The target was a bacterial thioredoxin-like fold domain-containing protein. Its site comprised two helical stretches and a loop, with hydrophobic side chains flanked by charged ones.

Target sequence: MPKRLNADKRESDPVGLPLLQVYVARHCPNCEEARRLARLADSLFPTLTVHVIDLDESSADGVDVFAVPTYVLNGRVCFLGNPSEEELWERLGRLVESSAKMR

Starting antibody Fv: VH: QVQLEQSGAEVKKPGSSVKVSCKASGPITRYDIASWVRQAPGQGLEWMGRILPFFGIPNYAQKFQGRVTFTADKSTATSYMELRSLKSEDTAVYYCARSNVRNKGLAMDVWGLGTTVTVSS VL: DIVMTQSPLSLPVIPGEPASISCRSSQSLLDSDGDNYLDWYLQKPGQSPQLLIYLASNRASGVPDRFSGSGSGTDFTLTISRVEAEDVGVYYCLQDFDKIQWTFGGGTKLEIK

Computed backbone of the complex, before any changes:
Amino acid sequence: MPKRLNADKRESDPVGLPLLQVYVARHCPNCEEARRLARLADSLFPTLTVHVIDLDESSADGVDVFAVPTYVLNGRVCFLGNPSEEELWERLGRLVESSAKMR
Amino acid sequence: QVQLEQSGAEVKKPGSSVKVSCKASGPITRYDIASWVRQAPGQGLEWMGRILPFFGIPNYAQKFQGRVTFTADKSTATSYMELRSLKSEDTAVYYCARSNVRNKGLAMDVWGLGTTVTVSS
Amino acid sequence: DIVMTQSPLSLPVIPGEPASISCRSSQSLLDSDGDNYLDWYLQKPGQSPQLLIYLASNRASGVPDRFSGSGSGTDFTLTISRVEAEDVGVYYCLQDFDKIQWTFGGGTKLEIK
């Protein structure tokens, strides 16, 4: 389940705690794939926190995201549009691995 | 399709460690999860935890935290489970099992034949 | 931890008759996409476990269609429409909803009467 009440982006972003945020919108054809990738990421990496953020419901956060889908890893934009599965898993694997070593 | 080959039976003394191997017949992918499951004589199945063998990232069931280590060598397609400070209640058959997150949810659709570990004085 | 409770513990059946095995979880296994993270396994005598049903209701490859899974949330059922002698063994449910801690049920032993 998303941690919306605890979903201040910065709460899940301390050094060593991996966070993936996937920004989507309702009228966004490529966002079905982004939601699918987010679900797979959540299933594959149990220590990864995954938040899907719907700009049509969460626009009050004052986001400067200009396009959807957009992938933000520990506060840093890493993909504009959907990456391939392989690109995403490799990036997340490195993130989760480096976070585990810092603990 | 993929087959999992486990190392042979072990007889161990209390206080020692055991390391069980599990070799896959094909390459390890980024989507693979390798689980370890044990079964004491006459008892049910007990999940011990899992590893992402491509990344070498383990996750341990709370009961085994601190006593077990999972590792993997993707160049040989082999996963390992090491259980330390063995006690007689660790006598069990130890299975490795594989899930692929792109298929069948998280279900473990491939299983090794099991490795019998006997802990006795 | 999510507790998985199976019933009955033992199930004697006559070949050709139906059988039904219950699995209950202490928490909902239904995710936001409508999938129930509940799997069923069969361990035949002297064998490794084998997957029967995944995501509550999908048969694994090679599993006869007399096996079916149903249920949602916290209550799940494995049904065998006509039991055959080769179906003997112990049936386990597993929740893999909890990312950190997967949990098996205690098992149901299916026996021929």
């Amino acid at each position: 389940m998303p941690k919306r009440l605890n979903a201040d982006k910065r709460e899940s972003d301390p050094v060593g705690l991996p966070l993936l945020q996937v920004y989507v919108a309702r009228h966004c054809p490529n966002c079905e794939e982004a939601r699918r990738l987010a679900r797979l990421a959540d299933s594959l990496f149990p220590t990864l926190t995954v938040h899907v953020i719907d700009l049509d419901e969460s626009s009050a956060d004052g986001v400067d995201v200009f396009a959807v889908p957009t992938y933000v890893l520990n506060g840093r934009v890493c993909f504009l549009g959907n990456p391939s599965e392989e690109e995403l898993w490799e990036r997340l694997g490195r993130l989760v691995e480096s976070s585990a070593k810092m603990r | 399709q993929v087959q999992l080959e486990q190392s042979g039976a072990e007889v161990k003394k209390p206080g020692s460690s055991v390391k069980v191997s599990c070799k896959a017949s094909g390459p390890i992918t980024r989507y693979d999860i390798a689980s370890w499951v044990r079964q004491a004589p006459g008892q049910g199945l007990e999940w011990m935890g899992r590893i992402l063998p491509f990344f070498g990232i383990p996750n341990y069931a709370q009961k085994f935290q601190g006593r077990v280590t999972f590792t993997a060598d993707k160049s040989t397609a082999t996963s390992y489970m090491e259980l330390r400070s063995l006690k007689s209640e660790d006598t069990a058959v130890y299975y490795c099992a594989r899930s692929n997150v792109r298929n069948k949810g998280l279900a473990m659709d491939v299983w090794g034949l099991g490795t019998t570990v006997t802990v006795s004085s | 931890d999510i507790v998985m409770t199976q019933s009955p513990l033992s199930l004697p059946v006559i070949p050709g008759e139906p059988a039904s095995i219950s699995c209950r979880s202490s928490q909902s296994l239904l995710d936001s996409d409508g999938d129930n993270y509940l799997d069923w396994y069969l361990q035949k005598p002297g064998q490794s476990p084998q997957l029967l049903i995944y995501l509550a209701s999908n048969r694994a490859s090679g599993v006869p269609d007399r096996f079916s899974g149903s249920g949602s949330g916290t209550d799940f059922t494995l049904t065998i429409s006509r039991v055959e002698a080769e179906d003997v063994g112990v049936y386990y449910c597993l929740q893999d909803f909890d990312k950190i801690q997967w949990t098996f049920g205690g098992g149901t032993k299916l026996e021929i009467k």

All structures and binding effects were computational estimates, and none was tested experimentally. Binder residues carry the prefix H: (heavy chain) or L: (light chain), target residues carry none, and numbering is sequential along each chain.

In the starting model, CDR-H2 covered Leu44, Phe45 and Pro46, CDR-H1 lay against Trp89, and L:Asp33 and L:Lys99 formed salt bridges with Arg39 and Asp42, respectively. Each mutant was made from, and compared with, the best design so far, termed the template.

## Mutant 1: H:Y31W

The predicted interface with H:Y31W was about as good as the template's. In CDR-H1, H:Tyr31 had hydrogen-bonded to Glu85 and Trp89. Tryptophan lost these bonds but rested against Glu86 and Trp89, while H:Ile33 reached Leu44 and L:Asp31 paired with Arg39. Gains and losses may have cancelled, and the mutation was not kept.

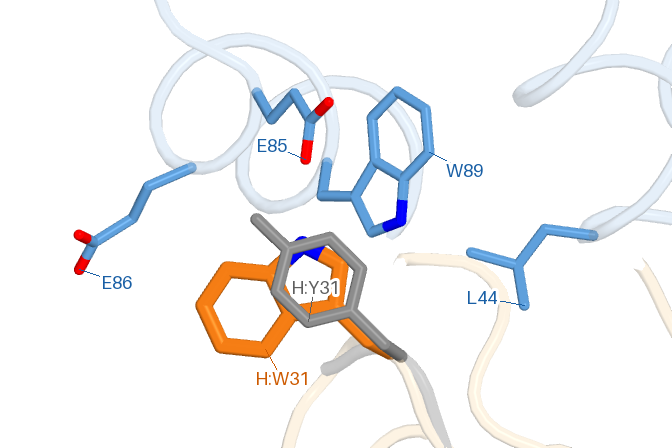
H:Y31W with Leu44, Glu85, Glu86 and Trp89, showing the old side chain in gray, the new one in orange and target residues in blue. The close-ups each come from a single predicted structure, whose polar contacts are dashed; a bond that most other predictions lack is treated as absent in the text.

## Mutant 2: H:L106H

Binding was modeled for H:L106H, which neither helped nor hurt. The CDR-H3 leucine had only grazed Ser43, whereas histidine packed against it and formed a hydrogen bond. However, L:Lys99 lost its bonds to the backbone of Asp42 and Pro46, possibly offsetting the gain. Leucine was retained.

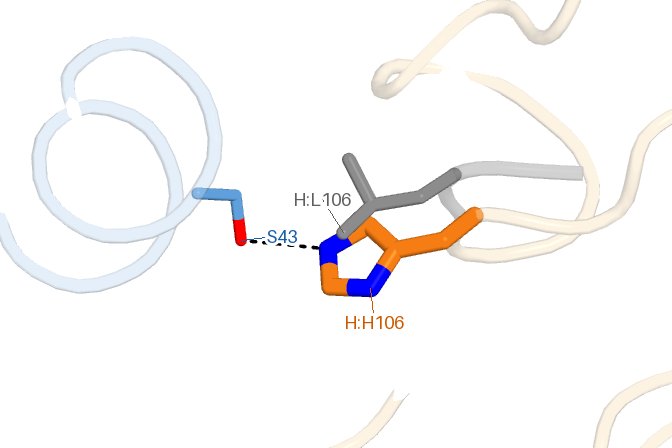
H:L106H beside target Ser43.

## Mutant 3: H:L52H

With H:L52H in place, the binder was predicted to outbind the template by a wide margin. Histidine lay against Leu44 and Phe45, as the CDR-H2 leucine had. New contacts arose nearby: H:Ile33 with Leu44, H:Ile57 with Phe45, and H:Val101 with Ser43. The flat ring may have let the surrounding loops settle closer to the target. This mutant became the template.

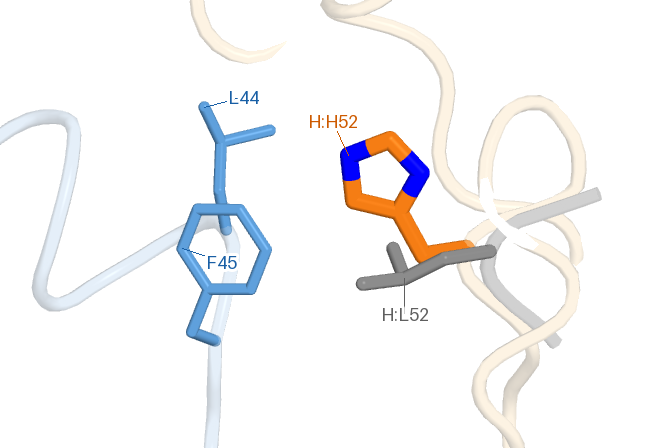
H:L52H with target Leu44 and Phe45.

## Mutant 4: L:D96S

Compared with the template, L:D96S produced equivalent predicted binding. Neither aspartate nor serine at this CDR-L3 position made a persistent target contact, which probably explained why the charge was dispensable. Elsewhere, H:Ile57 lost contact with Glu97. The template was unchanged.

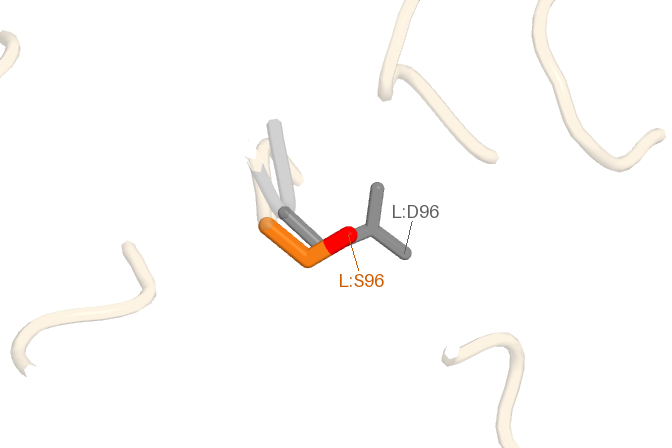
L:D96S, with no target residue near enough to be drawn.

## Mutant 5: H:R50L

For modeled binding, H:R50L was strongly detrimental. The CDR-H2 arginine had donated hydrogen bonds to the backbone of Ser43 and Leu44 while resting on Pro46. Leucine, whose side chain has no donor, kept only the Pro46 contact. Although L:Ile100 reached Thr47, H:Asn59 lost its packing and L:Lys99 its hydrogen bond at Pro46, and H:Arg30 lost its salt bridge to Glu90. H:Arg50 thus seemed to anchor this region and was retained.

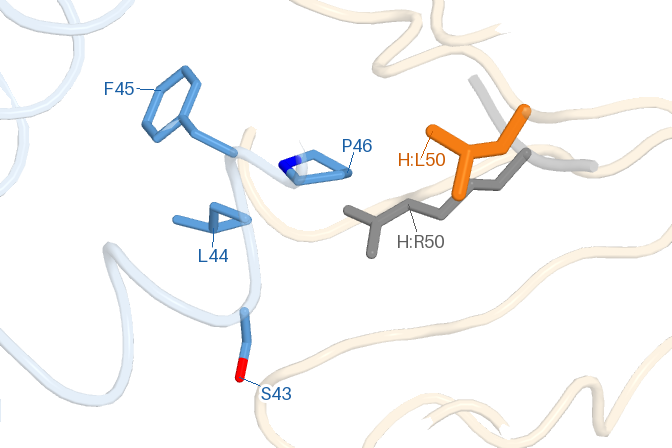
H:R50L with target Ser43, Leu44, Phe45 and Pro46.

## Mutant 6: L:L55Y

The computed interface with L:L55Y was better than the template's. The CDR-L2 leucine had made no lasting contact, and the longer tyrosine just brushed Arg39. Aromatic rings can interact favorably with arginine, but so faint a contact did not fully explain the gain. The mutation was carried forward.

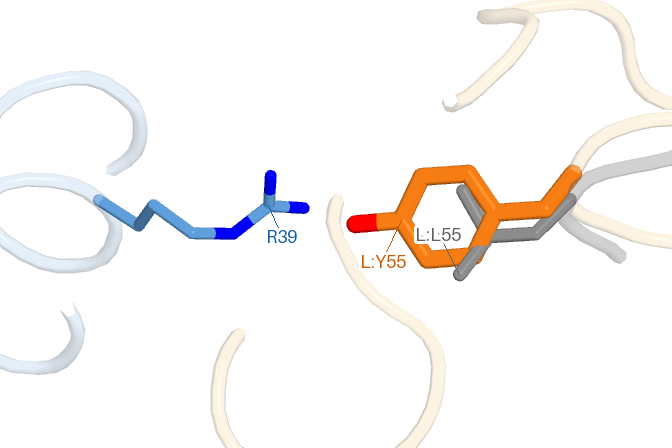
L:L55Y near target Arg39.

## Mutant 7: L:D35E

Modeling of L:D35E indicated neither a gain nor a loss in binding. The CDR-L1 aspartate had formed a salt bridge with Arg39, which the longer glutamate did not maintain, and L:Asp31 came near the similarly charged Asp42. The bridge may have mattered little because L:Asp33 also paired with Arg39. Aspartate was retained.

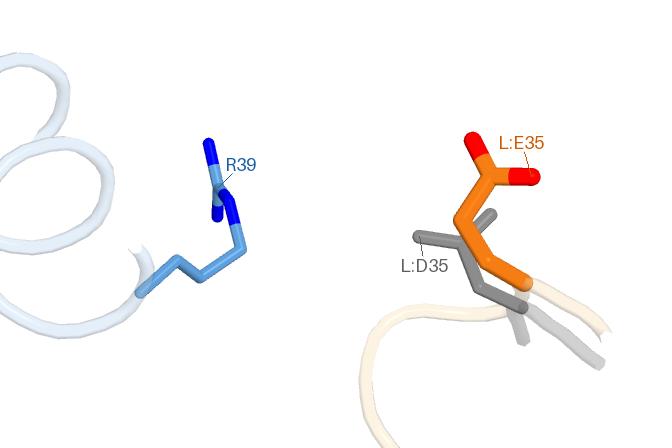
L:D35E with target Arg39.

## Mutant 8: H:V101L

Carrying H:V101L, the binder was expected to underperform the template. Valine and leucine at this CDR-H3 position both packed against Ser43 and Leu44, and H:Arg102 was no longer close to the like charge of Arg36. These contacts did not account for the decline, although the larger leucine may have fitted less comfortably against the helix. The mutation was discarded.

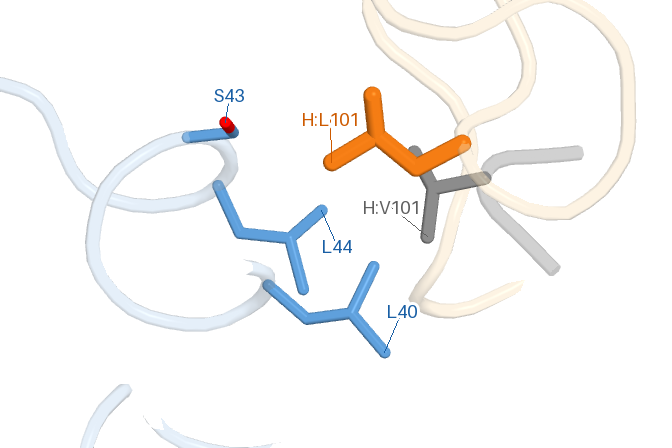
H:V101L with target Leu40, Ser43 and Leu44.

## Mutant 9: H:F55T

Relative to the template, H:F55T produced looser predicted binding. The CDR-H2 phenylalanine had spanned Phe45, Trp89, Glu90 and Gly93, whereas threonine reached only Phe45. The binder shifted: H:Arg30 and H:Tyr31 gained packing against Glu85, but the former lost its Glu90 salt bridge and the latter its hold on Trp89. A large ring probably filled the space over Gly93 and steadied CDR-H1. Phenylalanine was kept.

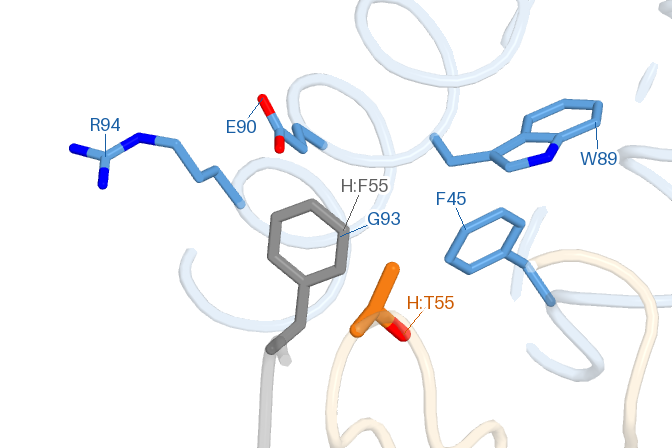
H:F55T with target Phe45, Trp89, Glu90, Gly93 and Arg94.

## Mutant 10: L:D35S

For computed binding, L:D35S was neutral. Serine gave up the aspartate's salt bridge to Arg39 and made no stable contact in its place. Together with the glutamate result, this suggested that the bridge was dispensable. The template stayed as it was.

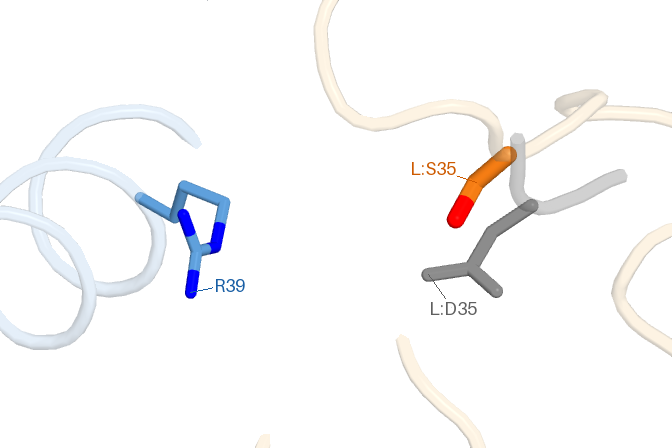
L:D35S with target Arg39.

## Mutant 11: H:F54Y

The modeled interface with H:F54Y was roughly equal to the template's. Both rings at this CDR-H2 position only skimmed Glu90, so the added hydroxyl apparently had little to contribute. A new hydrogen bond from L:Tyr37 to Arg39 brought no evident benefit, and the mutation was not adopted.

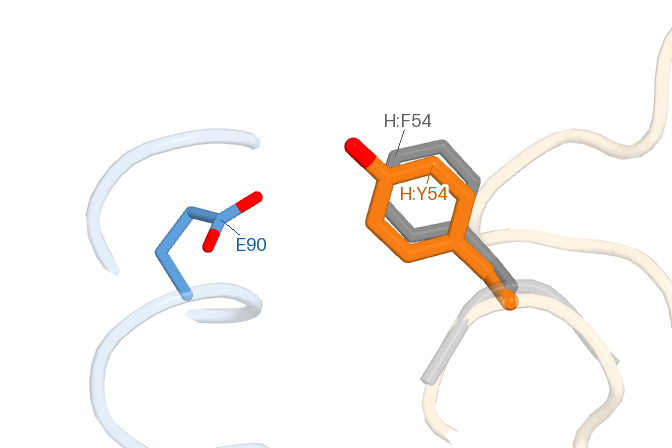
H:F54Y near target Glu90.

## Mutant 12: H:V101I

When evaluated, H:V101I hurt predicted binding. Isoleucine preserved valine's contacts with Ser43 and Leu44 and also reached Leu40, while H:Tyr31 gained packing against Glu85. As with leucine, the extra carbon may have crowded a space that suited valine, despite the added contacts. Valine remained.

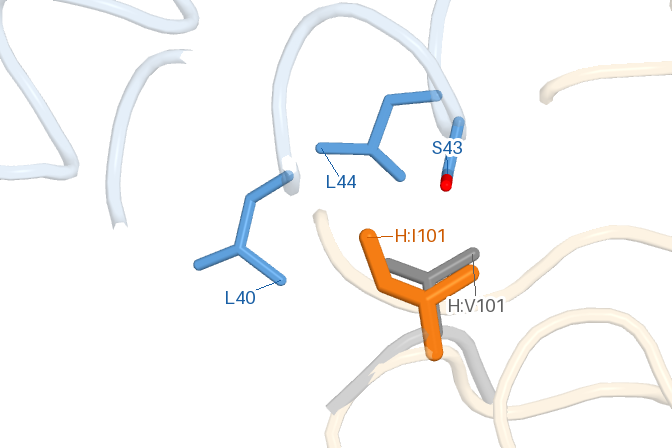
H:V101I with target Leu40, Ser43 and Leu44.

## Mutant 13: H:I33M

With H:I33M in place, the binder was predicted to bind less well than the template. The CDR-H1 isoleucine had lain against Leu44, but methionine met Pro46 instead, and H:Tyr31 picked up a Leu44 contact. H:Arg50 lost its backbone bonds to Ser43 and Leu44, and H:Asn59 lost Pro46. The longer side chain probably disturbed these neighbors, and it was not kept.

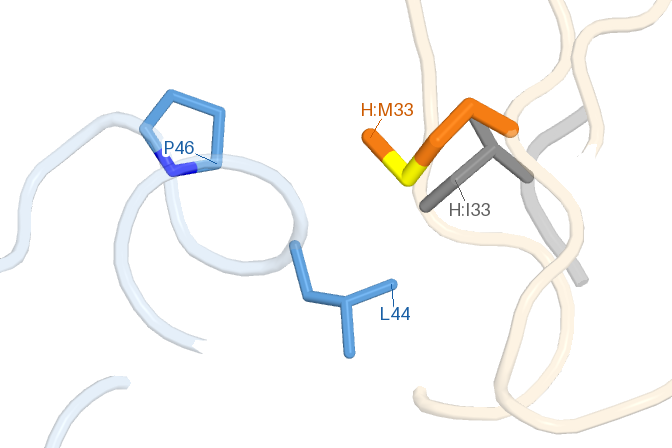
H:I33M with target Leu44 and Pro46.

## Mutant 14: H:R30Y

Against the template, H:R30Y produced tighter computed binding. The CDR-H1 arginine had packed against Glu86 and Trp89 and formed salt bridges with Glu86 and Glu90. Tyrosine kept that packing, extended it to Glu90 and hydrogen-bonded to that residue. Exposed salt bridges often contribute little, so the ring's fit may have outweighed the lost charge. This mutant became the template.

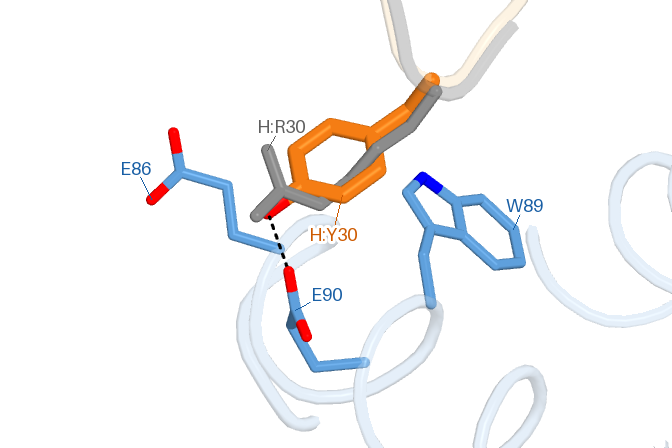
H:R30Y with target Glu86, Trp89 and Glu90.

## Mutant 15: H:V101D

For predicted binding, H:V101D was severely detrimental. Aspartate lost valine's contacts with Ser43 and Leu44, and H:Arg50 lost its bonds to their backbone. New contacts of H:Tyr31 with Leu44 and L:Lys99 with the Asp42 backbone did not compensate. A carboxylate was probably too costly to bury beside Leu44, and the mutation was rejected.

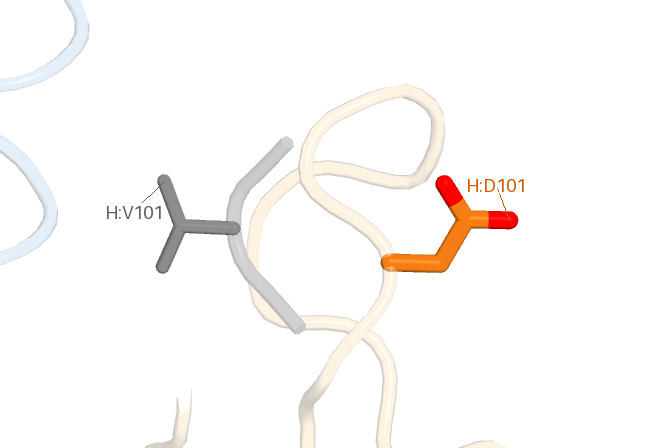
H:V101D with the old binder superimposed on the new pose, and no target residue near enough to be drawn.

## Final design

The best design combined H:L52H, L:L55Y and H:R30Y. Its interface was modeled with confidence, and it was predicted to bind far better than the starting Fv.

Final sequence: VH: QVQLEQSGAEVKKPGSSVKVSCKASGPITYYDIASWVRQAPGQGLEWMGRIHPFFGIPNYAQKFQGRVTFTADKSTATSYMELRSLKSEDTAVYYCARSNVRNKGLAMDVWGLGTTVTVSS VL: DIVMTQSPLSLPVIPGEPASISCRSSQSLLDSDGDNYLDWYLQKPGQSPQLLIYYASNRASGVPDRFSGSGSGTDFTLTISRVEAEDVGVYYCLQDFDKIQWTFGGGTKLEIK

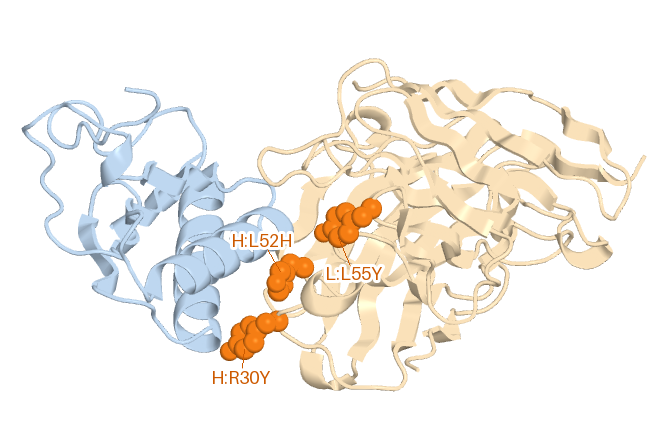
The final complex, with the target in pale blue, the binder in pale orange and side chains differing from the start as orange spheres.

## What the predictions favored

Around Ser43, Leu44 and Pro46, the predictions favored histidine at H:52, a backbone-bonding arginine at H:50, isoleucine at H:33 and a small, nonpolar valine at H:101. Along the Trp89 helix they favored aromatic rings: phenylalanine at H:55, tyrosine at H:30, and tyrosine or tryptophan at H:31. In the light chain, tyrosine was preferred at L:55, near Arg39. L:Asp33 and L:Lys99 complemented the charges of Arg39 and Asp42, although neither was varied.

The models disfavored extra bulk or negative charge at H:101, a small residue at H:55, and mutations that broke the backbone bonds of H:Arg50. The substitutions tried at H:54, H:106, L:35 and L:96 made little difference. Overall, predicted binding appeared to depend more on a close fit around Leu44 and Trp89 than on added contacts or peripheral salt bridges.